Student: The target is a bacterial protein-glutamate methylesterase: MRRDIIVAGASAGGVEALGRLVRALPERFPAVVFLALHLSPLRRSILPRILSRVSALHVTHPADGEVFQRGRVYVAPPDHHPMLMPEGTIHLSRGPRENGARPAVDPLFRSAALAFGQRAIGVVLTGNLDDGTAGLQAIKRLGGVAIVQDPDEADFAGMPDSAIEQVQVDYVAPLDRIGRLLVQLADGDAQTRANMDDGRRGDPPET

The starting binder is a nanobody: EVQLVESGGGVVQPGGSLRLSCVASRILSDSSIMAWYRQTPGNQRDWLATISYFGETMYADSVKGRFTVSRDNAKNTVYLQMNSLRPEDTALYYCRDNGDDYWGQGTLVTVSS

Co-folded model of the target and the binder:
Amino acid sequence: MRRDIIVAGASAGGVEALGRLVRALPERFPAVVFLALHLSPLRRSILPRILSRVSALHVTHPADGEVFQRGRVYVAPPDHHPMLMPEGTIHLSRGPRENGARPAVDPLFRSAALAFGQRAIGVVLTGNLDDGTAGLQAIKRLGGVAIVQDPDEADFAGMPDSAIEQVQVDYVAPLDRIGRLLVQLADGDAQTRANMDDGRRGDPPET
Amino acid sequence: EVQLVESGGGVVQPGGSLRLSCVASRILSDSSIMAWYRQTPGNQRDWLATISYFGETMYADSVKGRFTVSRDNAKNTVYLQMNSLRPEDTALYYCRDNGDDYWGQGTLVTVSS
Repeated sequence: MRRDIIVAGASAGGVEALGRLVRALPERFPAVVFLALHLSPLRRSILPRILSRVSALHVTHPADGEVFQRGRVYVAPPDHHPMLMPEGTIHLSRGPRENGARPAVDPLFRSAALAFGQRAIGVVLTGNLDDGTAGLQAIKRLGGVAIVQDPDEADFAGMPDSAIEQVQVDYVAPLDRIGRLLVQLADGDAQTRANMDDGRRGDPPET
Repeated sequence: EVQLVESGGGVVQPGGSLRLSCVASRILSDSSIMAWYRQTPGNQRDWLATISYFGETMYADSVKGRFTVSRDNAKNTVYLQMNSLRPEDTALYYCRDNGDDYWGQGTLVTVSS
């Protein structure tokens, strides 16, 4: 089965980290990407513009009830939790803050896990504290793939360390290798994506 | 490959209740996510409710508060309790494992006065 529902989360250091992640994604990417970043409330309306400068894919804030499409990047809007629904829509919730934030990583990941099961890939990047850990547990438990940025690379290791400690993470890798891994997983689990650029073999460490 | 058999459909008056069952042909894994859908003539199948192996649920807005999905893992069975039925709930109801593209034959529910 193709793993085509990608959710990624960050907090401190996250603008640069998310930029590097989306930069690695090719045009016509056969997956959809959802990003949650802890930000100052109400002032992150320019994040899609920032990311669009480095992304081959369209980057937007979703509208409530929007039908999402593969090959797109959706950024959680300020003060809302984007919730993924099984029929392929994005519902924007103003439910309680989680882990002190709205948007937070956990509700995005949890909804992806429940709606899409093994199609989901969860990615926890740089950040403080432990947002994303519970959501990544849900993704892994329901058959998805769990990826964490190498804590030694991350500007802030709190979120990566927490995830690694509590979740059977499938991959721990630096950002450039996470990008290649997402492309491989989106094309299918059964396929090996060896090419000449992968002569250095960018596969993450074993889990 | 799993085969799913839906049952419990029938004719009921508006405001009535029915309980649908879906029995799987083999033990579902603990990563399984089971869902109920329905289809009216001339339309695509609509998602209604989802339940994980661990009992976590999601509901479509059209049925929230009226329908309840549950599962008995020991019996390999998923249930849909439908209350406060309306004529608009008349449809063929399907059970599905979201990790599989298989659809059962469905069970017909008719809500008529």

With each chain numbered sequentially, how does the nanobody sit?

Tutor: Its CDRs meet a largely helical patch. Binder I33, T50, E56 and M58 surround target L114, while binder S31, I33, S52 and F54 surround target L142. Binder F54 also lies against target R141, which forms a salt bridge with binder E56. Framework W47 covers target M85, P86 and E87, and the backbone of G99 in CDR3 hydrogen-bonds to target Q118. All structures and effects here are computed, and none is confirmed by experiment.

Student: What does S31M do in the binder's CDR1?

Tutor: It is expected to hurt badly. Serine rests against target L142, but with methionine the nanobody has no reliable predicted placement. A hydrophobic side chain beside a leucine sounds reasonable, and the contacts don't explain the loss.

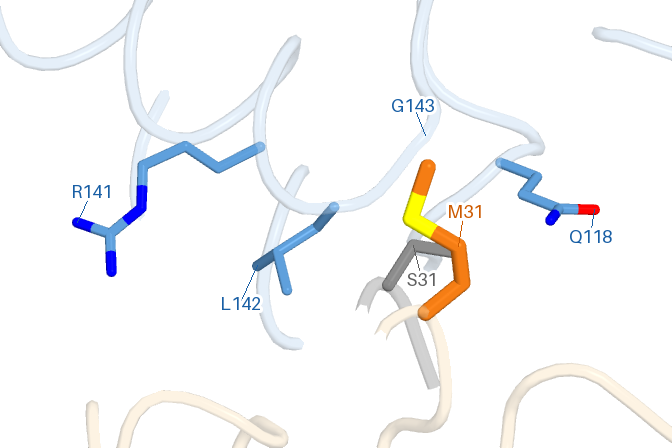
S31M near target Q118, R141, L142 and G143, with the old side chain gray, the new one orange and target residues blue. In every panel, a dashed line is a polar contact in that particular model; the text counts only contacts that most of the models share.

Student: And M58R, in CDR2?

Tutor: That should hurt severely too. Methionine lies across target M85, P86, L114 and A115, and the arginine mutant finds no convincing pose. This nonpolar surface probably offers little compensation for burying a charge.

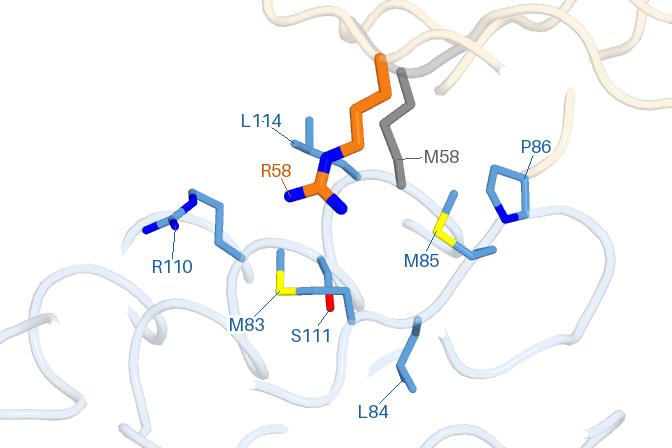
M58R with target residues including M85, P86, S111 and L114.

Student: What about F54Y, also in CDR2?

Tutor: It is expected to help, and this mutant becomes the incumbent. Tyrosine keeps phenylalanine's contacts with target R141 and L142, and binder M58 gains one with target S111. The added hydroxyl has no evident hydrogen bond, so the gain may come from slightly different seating or a better match to arginine's polar surroundings.

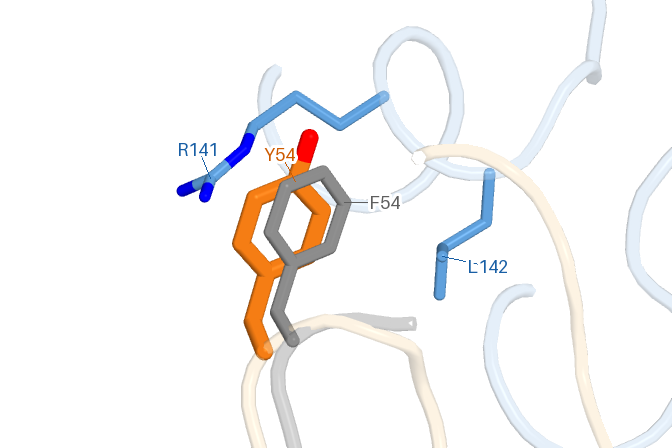
F54Y beside target R141 and L142.

Student: With Y54 in place, how does S52L fare?

Tutor: It is expected to hurt a great deal. This CDR2 serine touches target L142, and with leucine no dependable complex emerges. The branched side chain may need more room than there is.

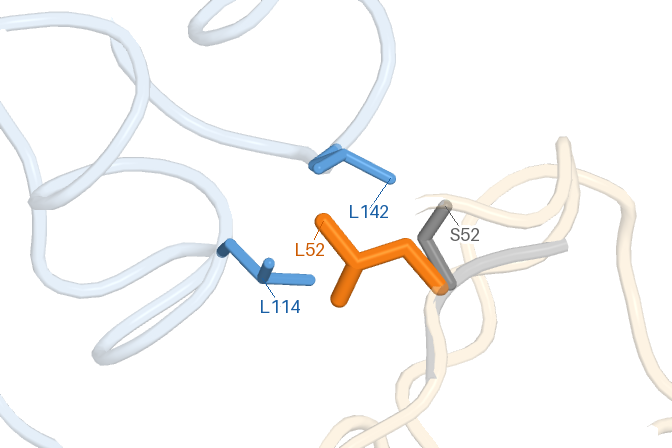
S52L laid onto the earlier design's pose, near target L114 and L142.

Student: And S52F?

Tutor: Again, the prediction is that it hurts heavily. Serine's contact with target L142 gives way to an uncertain pose. Both larger hydrophobic residues lose here, suggesting that the position needs a small side chain, or perhaps the hydroxyl itself.

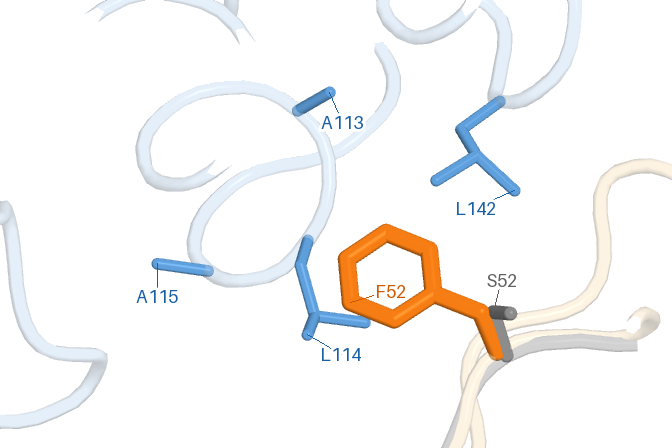
S52F laid onto the earlier design's pose, near target A113, L114, A115 and L142.

Student: What happens with its neighbour, in I51E?

Tutor: Expect it to hurt, though less drastically. Neither isoleucine nor glutamate keeps steady contact with the target, so the interface offers no explanation. This position usually points into a nanobody's core, where a charge could unsettle CDR2.

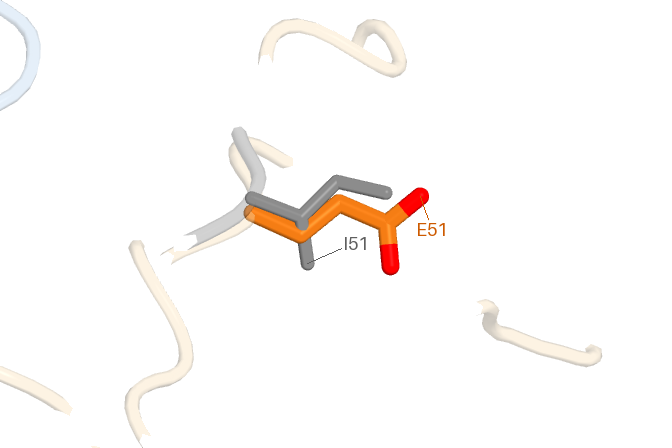
I51E, with no target residue close enough to be drawn.

Student: Back in CDR1, what about I33K?

Tutor: That one is predicted to hurt sharply. Isoleucine bridges target L114 and L142, whereas lysine leaves the binding mode unresolved. The likely problem is a charged group where a compact hydrophobic residue fits between two leucines.

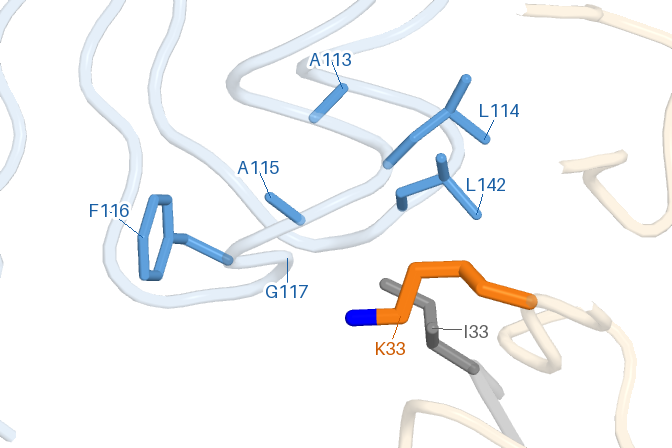
I33K with target residues including L114, A115 and L142.

Student: How does lysine do nearby, in S31K?

Tutor: It is expected to make little difference, so the incumbent keeps serine. Lysine preserves the contact with target L142 and reaches G143 as well, without evident benefit. Its charged tip may stay in solvent. Since lysine is long too, size alone cannot account for the methionine result.

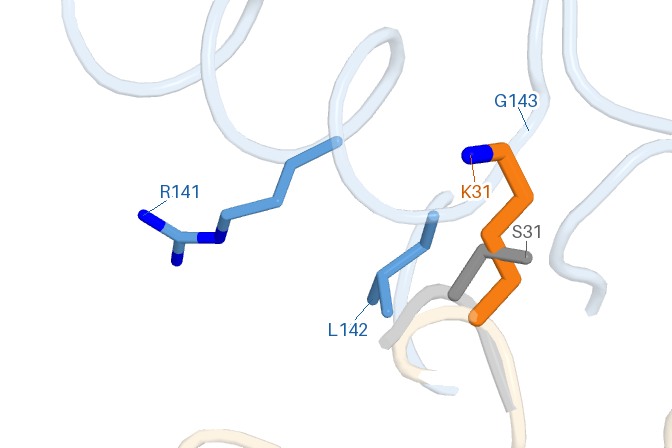
S31K beside target R141, L142 and G143.

Student: And Y59I, at the end of CDR2?

Tutor: The predicted effect is about neutral, and tyrosine stays. It only grazes target M85, and isoleucine makes no lasting contact, so there seems to be little to lose.

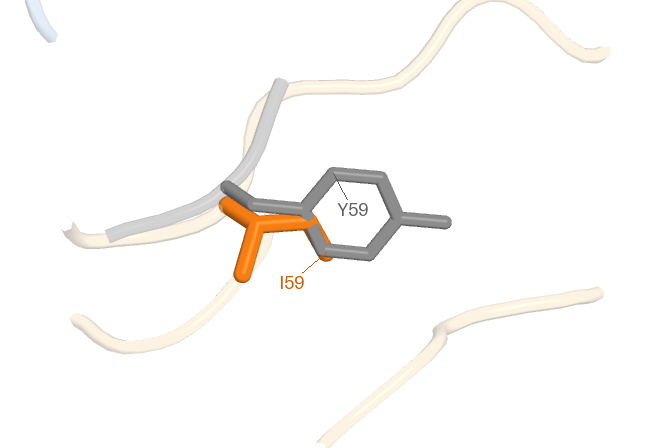
Y59I, with no target residue close enough to be drawn.

Student: What does I51Q do?

Tutor: It is expected to hurt. Glutamine brushes target L114, which isoleucine does not, but that brings no net gain. With both a neutral and a charged polar residue doing worse, I infer that isoleucine supports the loop through hydrophobic packing within the binder.

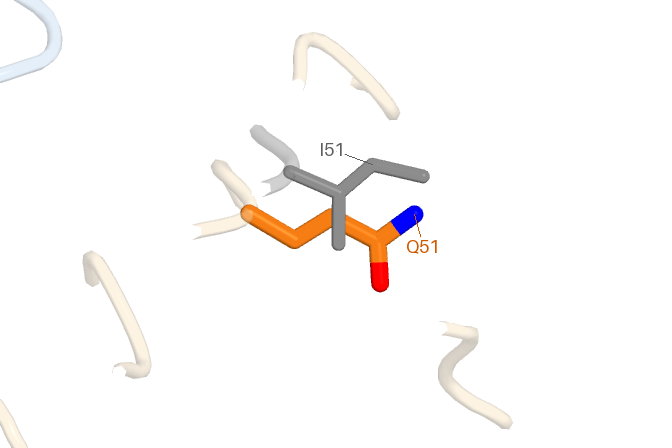
I51Q, with no target residue close enough to be drawn.

Student: How about Y54E?

Tutor: This should hurt considerably. Tyrosine lies against target R141 and L142, while the glutamate mutant has no trustworthy pose. Glutamate could in principle pair with the arginine, but that apparently cannot replace a ring's broad contact.

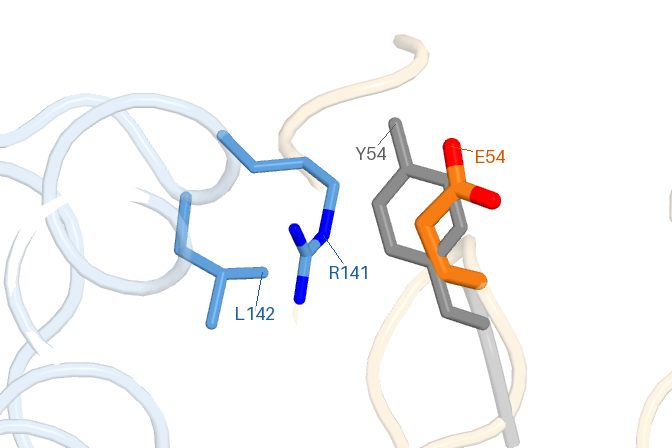
Y54E beside target R141 and L142.

Student: And M58F?

Tutor: It is expected to hurt greatly. In the incumbent, methionine touches target M85, P86, S111, L114 and A115, and with phenylalanine the docking becomes uncertain. Taken with the arginine result, this suggests the site needs both nonpolar character and a slim, flexible shape.

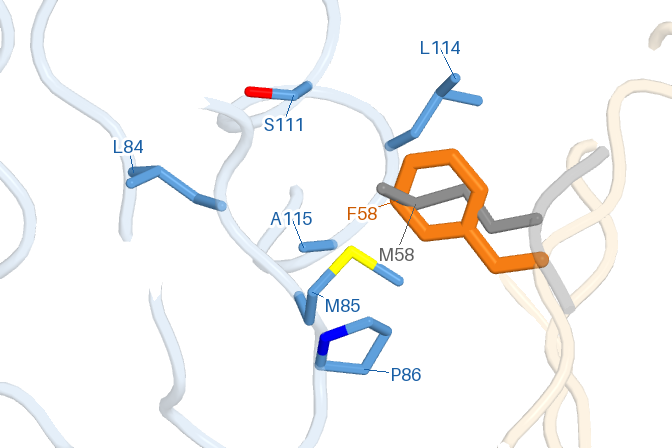
M58F with target L84, M85, P86, S111, L114 and A115.

Student: What comes of T50Y, at the start of CDR2?

Tutor: The predictions have it hurting badly. Threonine sits against target L114, and the tyrosine mutant lacks a credible placement. A large ring in the middle of the interface plausibly holds the two surfaces apart.

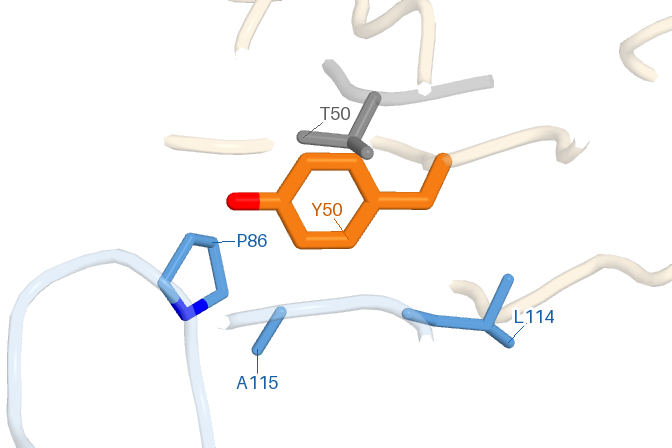
T50Y near target P86, L114 and A115.

Student: What about Y54N?

Tutor: It is expected to hurt a lot. Where tyrosine covers target R141 and L142, asparagine only skims R141. Binder S52 also loses target L142, and binder M58 loses target S111. Alongside the glutamate result, this suggests the ring helps seat the whole CDR2 loop.

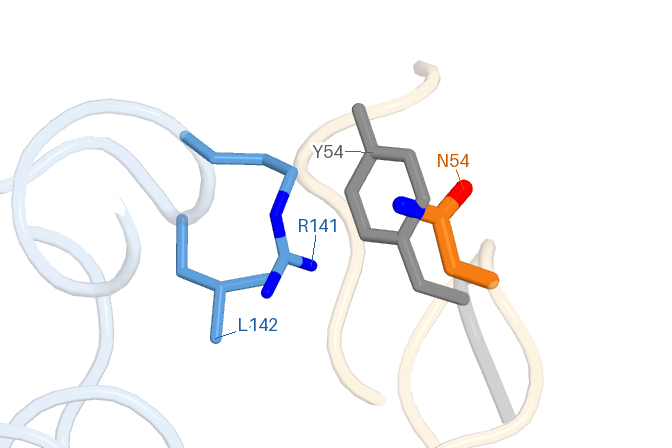
Y54N beside target R141 and L142.

Student: And G99N, in CDR3?

Tutor: That is expected to help, and it joins Y54 in a new incumbent. By this stage glycine makes only glancing contact with target Q118. Asparagine rests against Q118, forms a hydrogen bond to it through its own backbone, and hydrogen-bonds to the target backbone at Q118 and L142. Its short amide seems well suited to linking that loop and the neighbouring helix end.

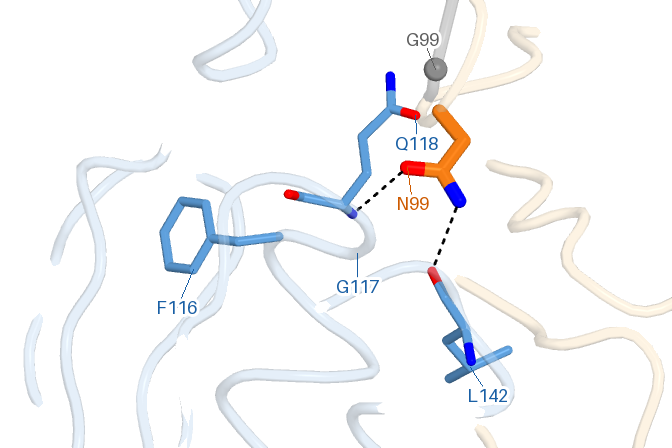
G99N with the old binder laid onto the new pose, near target F116, G117, Q118 and L142.

Student: What does E56K do in CDR2?

Tutor: It is predicted to hurt severely. Glutamate touches target L114 and forms the salt bridge with target R141, but with lysine no pose is well supported. Reversing the charge presumably turns attraction into repulsion.

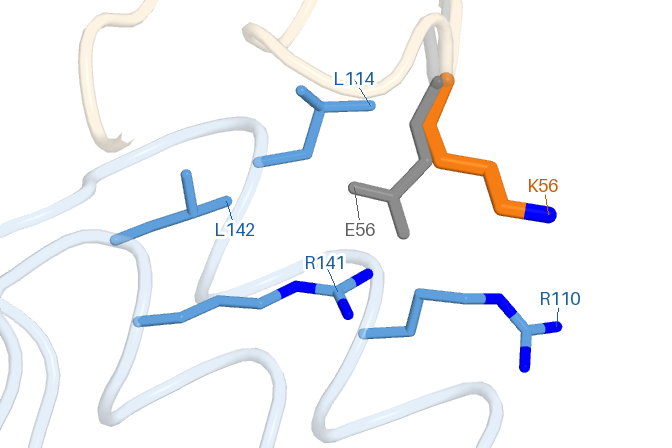
E56K laid onto the earlier design's pose, near target R110, L114, R141 and L142.

Student: Which design comes out best overall?

Tutor: F54Y+G99N, which has a confidently modelled interface and is predicted to be far better than the start. Its sequence is: EVQLVESGGGVVQPGGSLRLSCVASRILSDSSIMAWYRQTPGNQRDWLATISYYGETMYADSVKGRFTVSRDNAKNTVYLQMNSLRPEDTALYYCRDNNDDYWGQGTLVTVSS

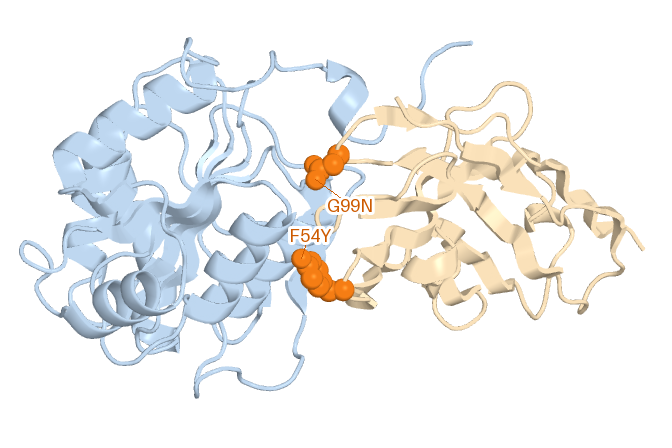
The final complex, with the target pale blue, the binder pale orange and the side chains of Y54 and N99 as orange spheres.

Student: So what does this target want from a binder?

Tutor: The predictions favor a close fit around target L114 and L142, with hydrophobic I33 bridging them and small residues at binder positions 50 and 52. Flexible, nonpolar M58 suits the surface around target P86 and A115. Binder W47 covers target M85 through E87, though no mutant tests it.

Around that centre, they favor an aromatic ring at binder 54, tyrosine over phenylalanine, and an acidic residue at 56, both meeting target R141. Asparagine at binder 99 adds hydrogen bonds to the target backbone, and isoleucine at 51 probably supports CDR2 from within.

Binder 59 tolerates isoleucine and 31 tolerates lysine, although not methionine. The predictions argue against bulk at 50 or 52, a rigid ring at 58, positive charge at 33, 56 or 58, polar residues at 51, and losing the ring at 54.